The target is a GST N-terminal domain-containing protein from Agaricales.

Target sequence: MSTQPIIFYDIPSTAPGCAWSPNTWKIRYAFNLKGLPYKTTWIEYPDIADLCKSIGAEPTMIRKDGSPYYSLPVIKDPNTGAVVSDSARIADYLDATYPNLPKLMPAGTETLQRGFRVAAESATDPLTPYVIPAVAHILHPRSKEYFVRTREERFGKKLEDVVPTGEAHDVAWKALEAGYAKINGWTTPGSPFVMGDTVSYADLVIAAELQWCLKAFGANSDSWKGMMAWHEGRWARLISDLQRYEGPNEDVHA

Starting nanobody, numbered sequentially like the target: EVQLQASGGGLVQAGGSLRLSCAASGSDDYNLPMAWYRQSPGKERELVAKSLYLGSIYADSVKGRFTISNDAAKNTVDLQMNSLKPEDTAVYYCNAGVRVTTAAGVRLRNVWGQGTQVTVSS

A model of the two together, with the target as the first chain:
């Protein structure tokens, strides 16, 4: 019995492999780790809300003015008829619906995995002023306009003014390194994964953020190379160990 | 079952070069994560170099002298050792990461080769 490919809605870019977003990368890794067939449908930022409404995807947040906020990832599973929004809810759905495939969240660890995600994302908050402006350079024109406008509203200033420079850079970059050192310190020395030898959603959370940095900064950038050298290559090892789960190249045939 | 066969060791004068090779067999998987370790008498086994798809990791003592490279089509990893020193004398071990996939999850297991002796005379 063959499984119909799950429709995976993701945001495109000009970066190698097209996929760049940390929120959708968590689910891209999840599909590939479980061996679930999927097909990516690429949606530009301005089209996300209309897509979500058209397929019955729930909003992921309610704005202060009461209006719904729609985001990716979203999946549509033709095998069950489900439409699921929100990366954490999608991960839960995949484990529950396909119990014979490798689990993302080992039994009894589900709450800890969700707690770990919050802690890890908090530890790497100093990434925001570096990576958000870098993303603008890899988006297609329609999504770039949308992204720059909405993120400048959130920051209250131009994206080029967000990037730390001079002494501010020295402080902020050290804070980012310290955030990754904190995550590294949570794990047993020498273990490849958060749970030791077993891959789990926690590792996909970290790896998705590293994919974000790789795509936004570029493989040849000093920022990426610096990150890969931190903590005796801890993060270089993680992303290499999960390379198998990156899936097929989506926008180049090389 | 995955097995690793290491070769290319031997005796060489200080300043010389050697090339170690490791071949993995018994795997349907390609692009296995592979590394070279070494162990000198009375010391613990230490990482020498690890091949990564976005670069490589080297021990500080070998940076600039050793180069790791891999051939995904042949499932081999090589270690080119230049400017050898007597301190590089050790048994060199190839290592590969093998994934064990079940419904419970994915686990990473290390597989080790037999080792090949490298001796650098002064």
């Amino acid at each position: 019995m063959s499984t119909q490919p799950i429709i995976f809605y993701d945001i495109p870019s000009t970066a190698p492999g097209c996929a760049w977003s940390p929120n959708t990368w968590k689910i891209r890794y999840a599909f590939n780790l479980k061996g679930l067939p999927y097909k990516t449908t690429w949606i530009e930022y301005p089209d996300i809300a209309d897509l979500c409404k058209s397929i019955g995807a729930e909003p992921t947040m309610i704005r202060k003015d009461g209006s719904p906020y729609y985001s990716l990832p979203v999946i549509k599973d033709p095998n069950t008829g489900a439409v699921v929004s929100d990366s954490a809810r999608i991960a839960d759905y995949l484990d529950a619906t396909y119990p014979n495939l490798p689990k993302l969240m080992p039994a009894g660890t589900e709450t800890l995995q969700r707690g770990f995600r919050v802690a890890a994302e908090s530890a790497t908050d100093p990434l925001t002023p570096y990576v958000i402006p870098a993303v603008a350079h890899i988006l297609h024109p329609r999504s770039k306009e949308y992204f720059v406008r909405t993120r400048e509203e959130r920051f209250g200033k131009k994206l080029e003014d967000v990037v730390p420079t001079g002494e501010a850079h020295d402080v902020a970059w050290k804070a980012l390194e310290a955030g990754y050192a904190k995550i590294n310190g949570w794990t047993t020395p020498g273990s490849p994964f958060v749970m030791g030898d077993t891959v789990s959603y926690a590792d996909l959370v970290i790896a998705a953020e590293l994919q974000w940095c790789l795509k936004a900064f570029g493989a040849n950038s000093d920022s990426w190379k610096g990150m890969m050298a931190w903590h005796e290559g801890r993060w270089a090892r993680l992303i290499s160990d999960l390379q198998r789960y990156e899936g097929p190249n989506e926008d180049v045939h090389a | 079952e995955v097995q690793l066969q290491a070769s290319g060791g031997g005796l060489v004068q200080a300043g010389g070069s050697l090339r170690l090779s490791c071949a993995a067999s018994g795997s349907d998987d390609y692009n296995l994560p592979m590394a070279w370790y070494r162990q000198s008498p009375g010391k613990e086994r230490e990482l020498v170099a690890k091949s990564l798809y976005l670069g490589s990791i080297y021990a500080d003592s070998v940076k600039g002298r050793f180069t790791i490279s891999n051939d995904a089509a042949k499932n081999t990893v090589d270690l080119q050792m230049n400017s050898l020193k007597p301190e590089d004398t050790a048994v060199y071990y190839c290592n590969a990461g093998v994934r064990v996939t079940t419904a419970a999850g994915v686990r990473l297991r290390n597989v080790w080769g037999q080792g090949t002796q490298v001796t650098v005379s002064s």

All structures here are computed, and each outcome reflects how a model rates the interface, not a measurement.

## Round 1

What do T102S and L108R in the nanobody's CDR3 do?

Prediction: Binding becomes far less likely, and the model finds no reliable pose. Binder Thr102 only grazes target Pro102, while Leu108 rests on target Pro192 and Phe193 and forms a backbone hydrogen bond with Asp197. Neither change can be blamed alone, and the starting design remains the current lead.

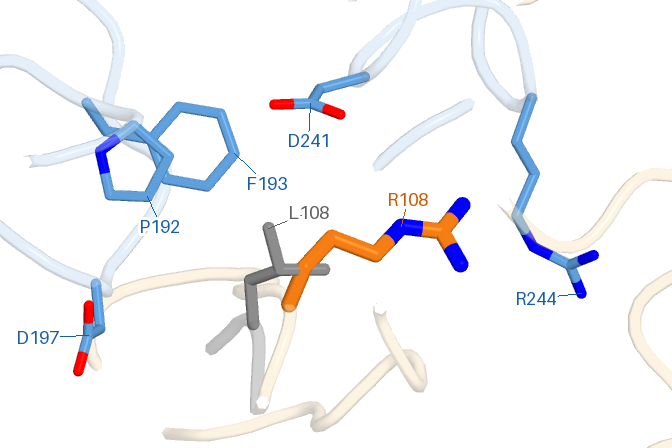
L108R, overlaid on the earlier pose near target Pro192, Phe193 and Asp241, with the old side chain gray, the new one orange and target residues blue. In every panel, a dashed line is a polar contact in that particular model; the discussion ignores those that don't recur across predictions.

## Round 2

How does enlarging two CDR3 residues with V106M and L108W turn out?

Prediction: By the model, this variant is much less likely to bind. In the current lead, Val106 sits against target Leu33, Pro102 and Val199, with a backbone hydrogen bond to Val199. Extra bulk here or at binder position 108 may crowd the loop, though no dependable pose exists to check. Both changes are dropped.

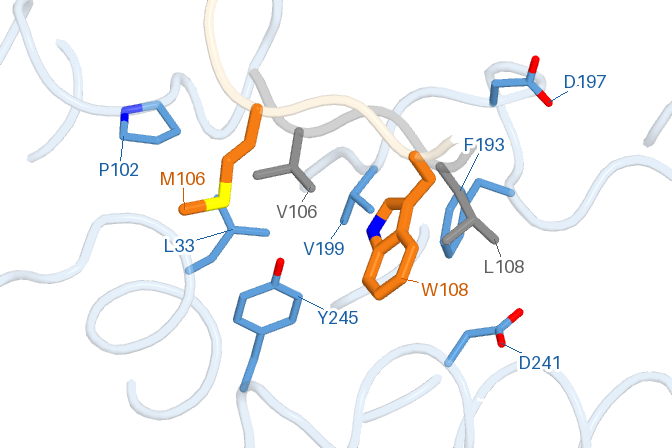
V106M and L108W, overlaid on the earlier pose near target Leu33, Phe193 and Val199.

## Round 3

What follows from N31H in CDR1?

Prediction: The chance of binding falls sharply, with no convincing placement on the target. Binder Asn31 only brushes target Gln243, so its contacts do not explain the loss. Asparagine stays.

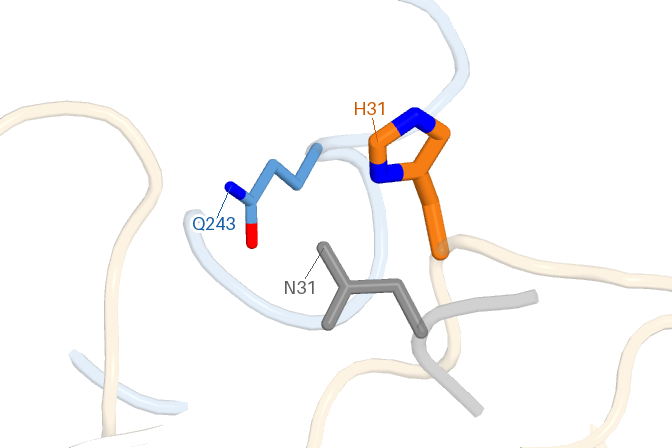
N31H beside target Gln243.

## Round 4

What about Y53S in CDR2 with T101S in CDR3?

Prediction: The model considers binding far less likely and cannot settle on a pose. Binder Tyr53 lies against target Ser240, Gln243 and Glu246 and hydrogen-bonds to Glu246, while Thr101 leans on target Pro102. Serine offers less surface at both sites, a plausible cause. Neither change is kept.

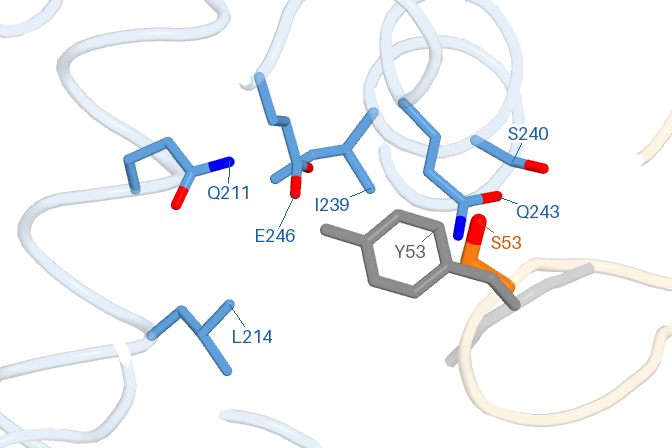
Y53S, overlaid on the earlier pose near target Ser240, Gln243 and Glu246.

## Round 5

How do R99E and L108I fare in CDR3?

Prediction: Binding is much less likely, and the modelled pose is unreliable. Binder Arg99 hydrogen-bonds to the backbone of target Asp241 and rests on Arg244 and Tyr245. Glutamate might be repelled by Asp241, but its effect cannot be separated from that of reshaping binder Leu108. The current lead stands.

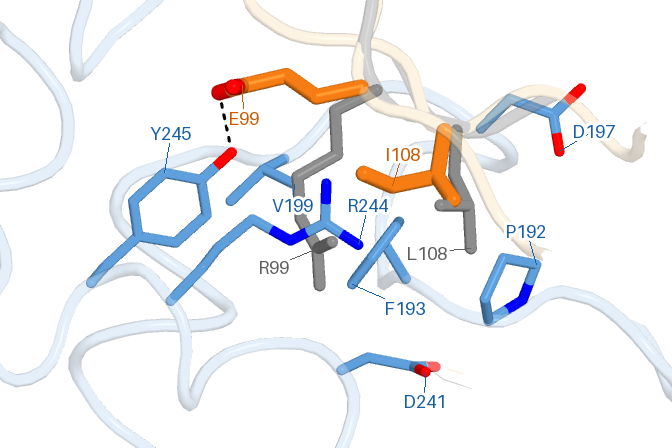
R99E and L108I among target Phe193, Asp241, Arg244 and Tyr245.

## Round 6

What happens with R99H and G105T in CDR3?

Prediction: Binding is about as likely as before. Binder His99 preserves arginine's contacts and adds a hydrogen bond to target Tyr245. Thr105 meets target Thr198, whereas glycine only skimmed Pro102 and Lys103. The backbone bond to target Lys103 shifts from binder Ala103 to Ala104. These rearrangements bring no net gain and are not carried forward.

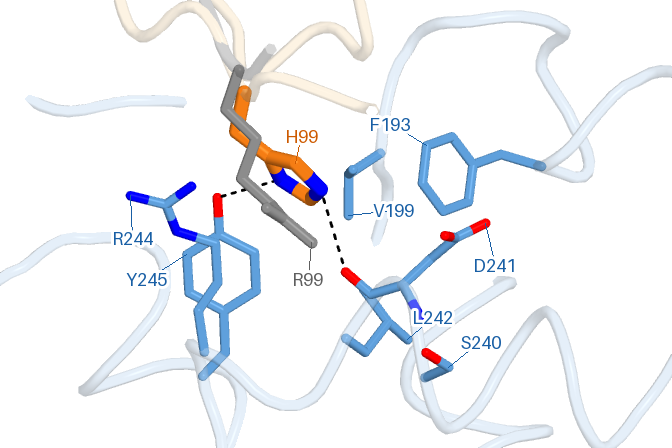
R99H near target Asp241, Arg244 and Tyr245.

## Round 7

Where do Y53Q in CDR2 and A103R in CDR3 take the design?

Prediction: It is far less likely to bind, with no trustworthy pose. Glutamine lacks the flat ring that binder Tyr53 presents to the target. Arginine brings bulk and charge where Ala103 touches target Asn100 and bonds to the backbone of Lys103. Either could be responsible, and both are discarded.

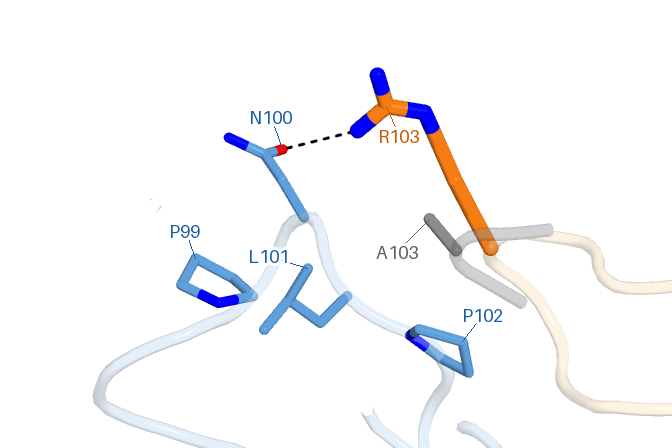
A103R beside target Pro99, Asn100, Leu101 and Pro102.

## Round 8

What does T102S do alone?

Prediction: The model rates binding as more likely. Threonine grazes target Pro102, and serine just as lightly touches Leu101 and Pro102, so contacts do not explain the gain. Losing the branched side chain may relax CDR3. This variant becomes the current lead.

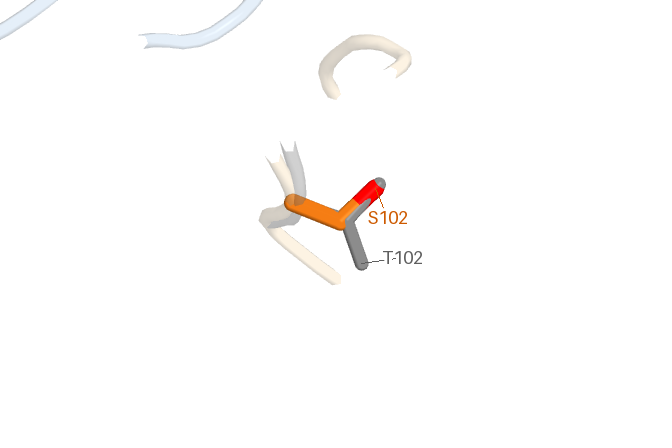
T102S, with no target residue near enough to draw.

## Round 9

How does the current lead respond to R99F and V100T in CDR3?

Prediction: Binding becomes more likely. In the design carrying Ser102, binder Arg99 presses against target Arg244, bringing two positive charges together. Phe99 removes that pairing and lies against target Asp241, Arg244 and Tyr245, although binder Arg107 loses its packing on Asp197. Position 100 has no steady target contact before or after, so phenylalanine is the likelier contributor, though it is not tested alone. Both changes join the current lead.

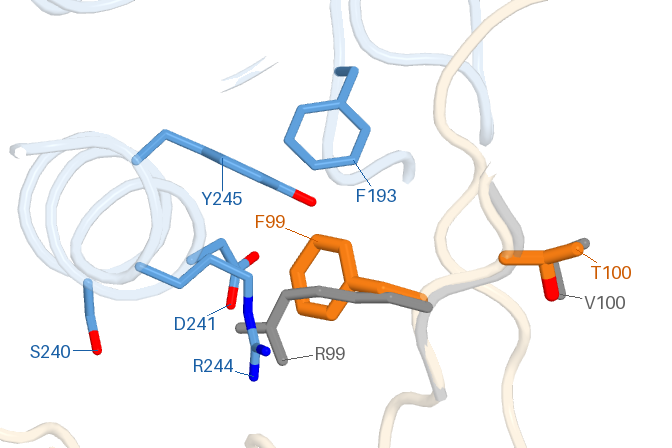
R99F and V100T, with target Asp241, Arg244 and Tyr245.

## Round 10

What comes of F99I and S102F in CDR3?

Prediction: The likelihood of binding drops steeply, and the model loses confidence in the pose. Isoleucine removes the ring facing target Asp241, Arg244 and Tyr245, while phenylalanine adds bulk where binder Ser102 hardly touches the target. Either might disturb the loop, so neither is retained.

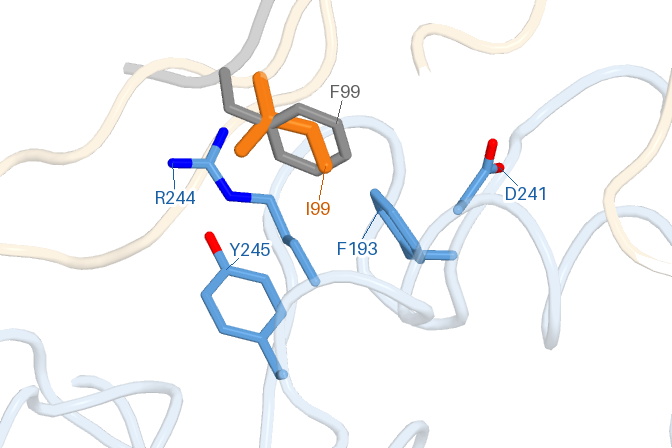
F99I near target Phe193, Asp241, Arg244 and Tyr245.

## Round 11

What is the effect of F99L with L108I?

Prediction: This variant is less likely to bind, by the model. Binder Leu99 keeps target Arg244 and Tyr245 but loses Asp241, and Val106 slips off target Pro102. Ile108 preserves leucine's contacts and adds packing on target Asp197. New hydrogen bonds from binder Tyr53 to Glu246 and Arg107 to Thr198 do not compensate. A ring may fill position 99 better, and the current lead is unchanged.

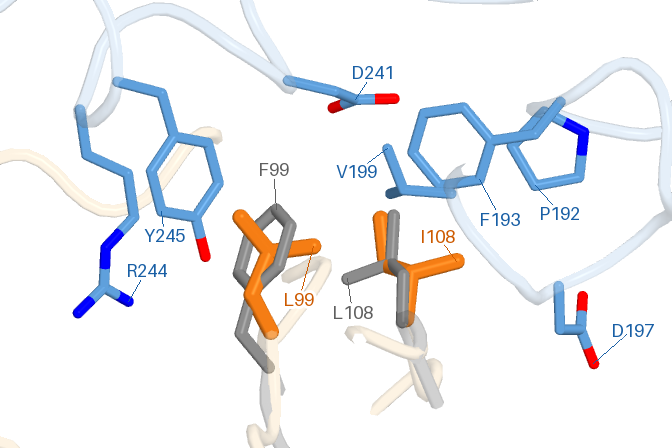
F99L and L108I among target Pro192, Phe193, Asp241 and Arg244.

## Round 12

How do I57L in CDR2 and L108R in CDR3 compare with the current lead?

Prediction: Binding is more likely, and this pair forms the new current lead. Binder Leu57 touches target Gly233 and Arg237, as isoleucine did. Arg108 keeps the packing on target Pro192 and Phe193 and the backbone bond to Asp197, and its long side chain also reaches Asp241 to form a salt bridge. Elsewhere, binder Asn31 gains a hydrogen bond to Gln243, Tyr53 gains packing and a hydrogen bond with Glu246, and Phe99 leaves Tyr245.

The salt bridge is a plausible cause, though neither change is isolated. L108R fares badly in round 1, where the binder still has Arg99, so two arginines may compete for the space around target Asp241 and Arg244.

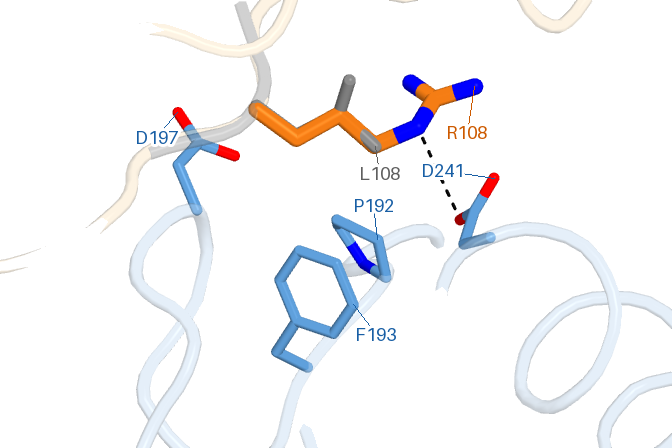
L108R with target Pro192, Phe193, Asp197 and Asp241.

## Round 13

What results from A103P and R107K in CDR3?

Prediction: The odds of binding barely move. Binder Pro103 keeps alanine's contact with target Asn100 and its backbone bond to Lys103. Lys107 still rests on target Thr198 but loses arginine's salt bridge to Asp197, suggesting that this bridge is not essential. Neither change is adopted.

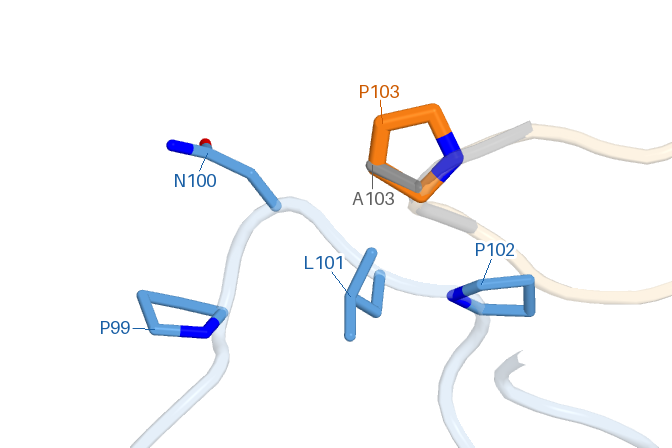
A103P beside target Pro99, Asn100, Leu101 and Pro102.

## Round 14

What do P33R in CDR1 and A104E in CDR3 bring?

Prediction: The model sees binding as roughly equally likely. Binder position 33 trades faint contact with target Asp241 and Arg244 for faint contact with Ser240 and Gln243. Glu104, like alanine, only brushes target Lys103. Binder Phe99 gains Phe193, while Asn31 loses its bond to Gln243 and Tyr53 lets go of Glu246. Neither new charge finds a firm partner, and the current lead stays.

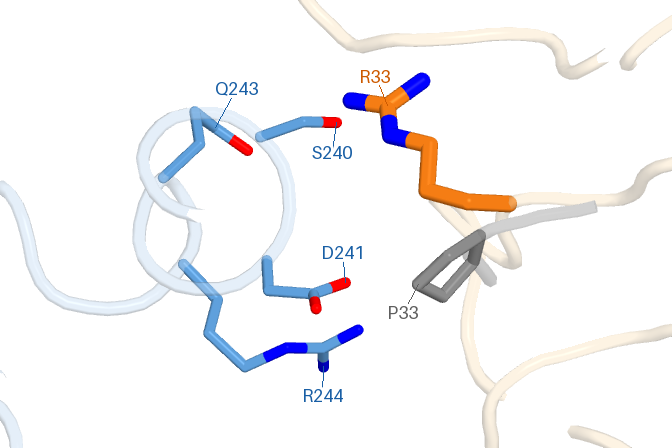
P33R near target Ser240, Asp241, Gln243 and Arg244.

## Round 15

How about D28T in CDR1 with A103P?

Prediction: The likelihood of binding is essentially unchanged. Neither aspartate nor threonine at binder position 28 holds a steady contact, and Pro103 again reproduces alanine's interactions with target Asn100 and Lys103. Both seem tolerated, but neither is kept.

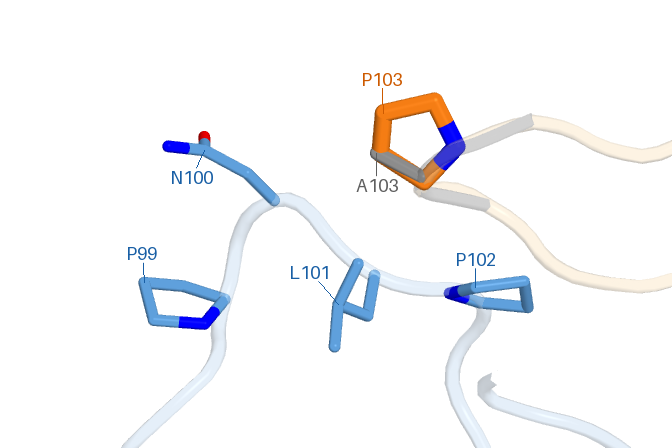
A103P next to target residues Pro99 through Pro102.

## Round 16

What does P33R do by itself?

Prediction: Binding is about as likely as for the current lead. Binder Arg33 again only skims target Ser240 and Gln243. Phe99 gains Phe193, while Asn31 loses its bond to Gln243 and Tyr53 its packing on Glu246. The similarity to round 14 suggests that A104E matters little. The change is set aside.

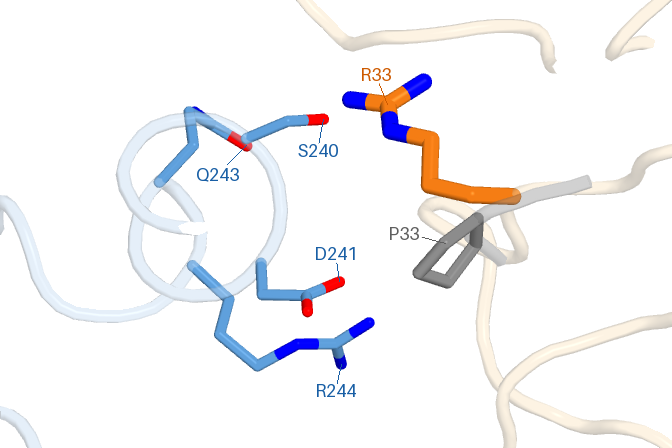
P33R alongside target Ser240, Asp241, Gln243 and Arg244.

## What the predictions favor

The best design comes from round 12 and carries I57L, R99F, V100T, T102S and L108R. By the model, it is far more likely to bind than the start, and its interface is confidently predicted.

Final sequence: EVQLQASGGGLVQAGGSLRLSCAASGSDDYNLPMAWYRQSPGKERELVAKSLYLGSLYADSVKGRFTISNDAAKNTVDLQMNSLKPEDTAVYYCNAGVFTTSAAGVRRRNVWGQGTQVTVSS

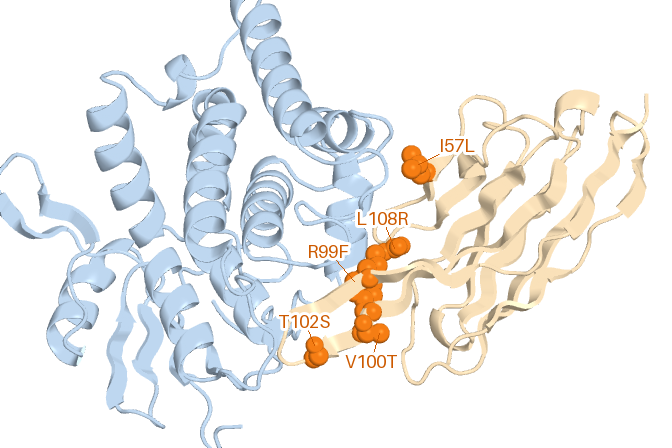
The final complex, with the target pale blue, the binder pale orange and side chains that differ from the start as orange spheres.

CDR3 carries much of the interface, with backbone hydrogen bonds from binder positions 103, 106 and 108 to target Lys103, Val199 and Asp197. The predictions favor a compact alanine or proline at 103, serine at 102, and keeping Thr101 against target Pro102 and Val106 against Leu33, Pro102, Val199 and Tyr245. They also favor an uncharged ring at 99 beside target Arg244, combined with an arginine at 108 that reaches Asp241.

In CDR2, the favored design keeps Tyr53 against target Ser240, Gln243 and Glu246, with leucines at 52, 54 and 57 covering helical target residues. In CDR1, Asp29 pairs with target Arg244 and Asn31 hydrogen-bonds to Gln243.

The clearest change to avoid is histidine at binder position 31. Replacing Tyr53, putting glutamate or an aliphatic residue at 99, adding substantial bulk at 102, 103 or 106, and placing tryptophan at 108 also look risky, as does having arginine at both 99 and 108. Those warnings all come from paired changes, so the individual culprits remain uncertain.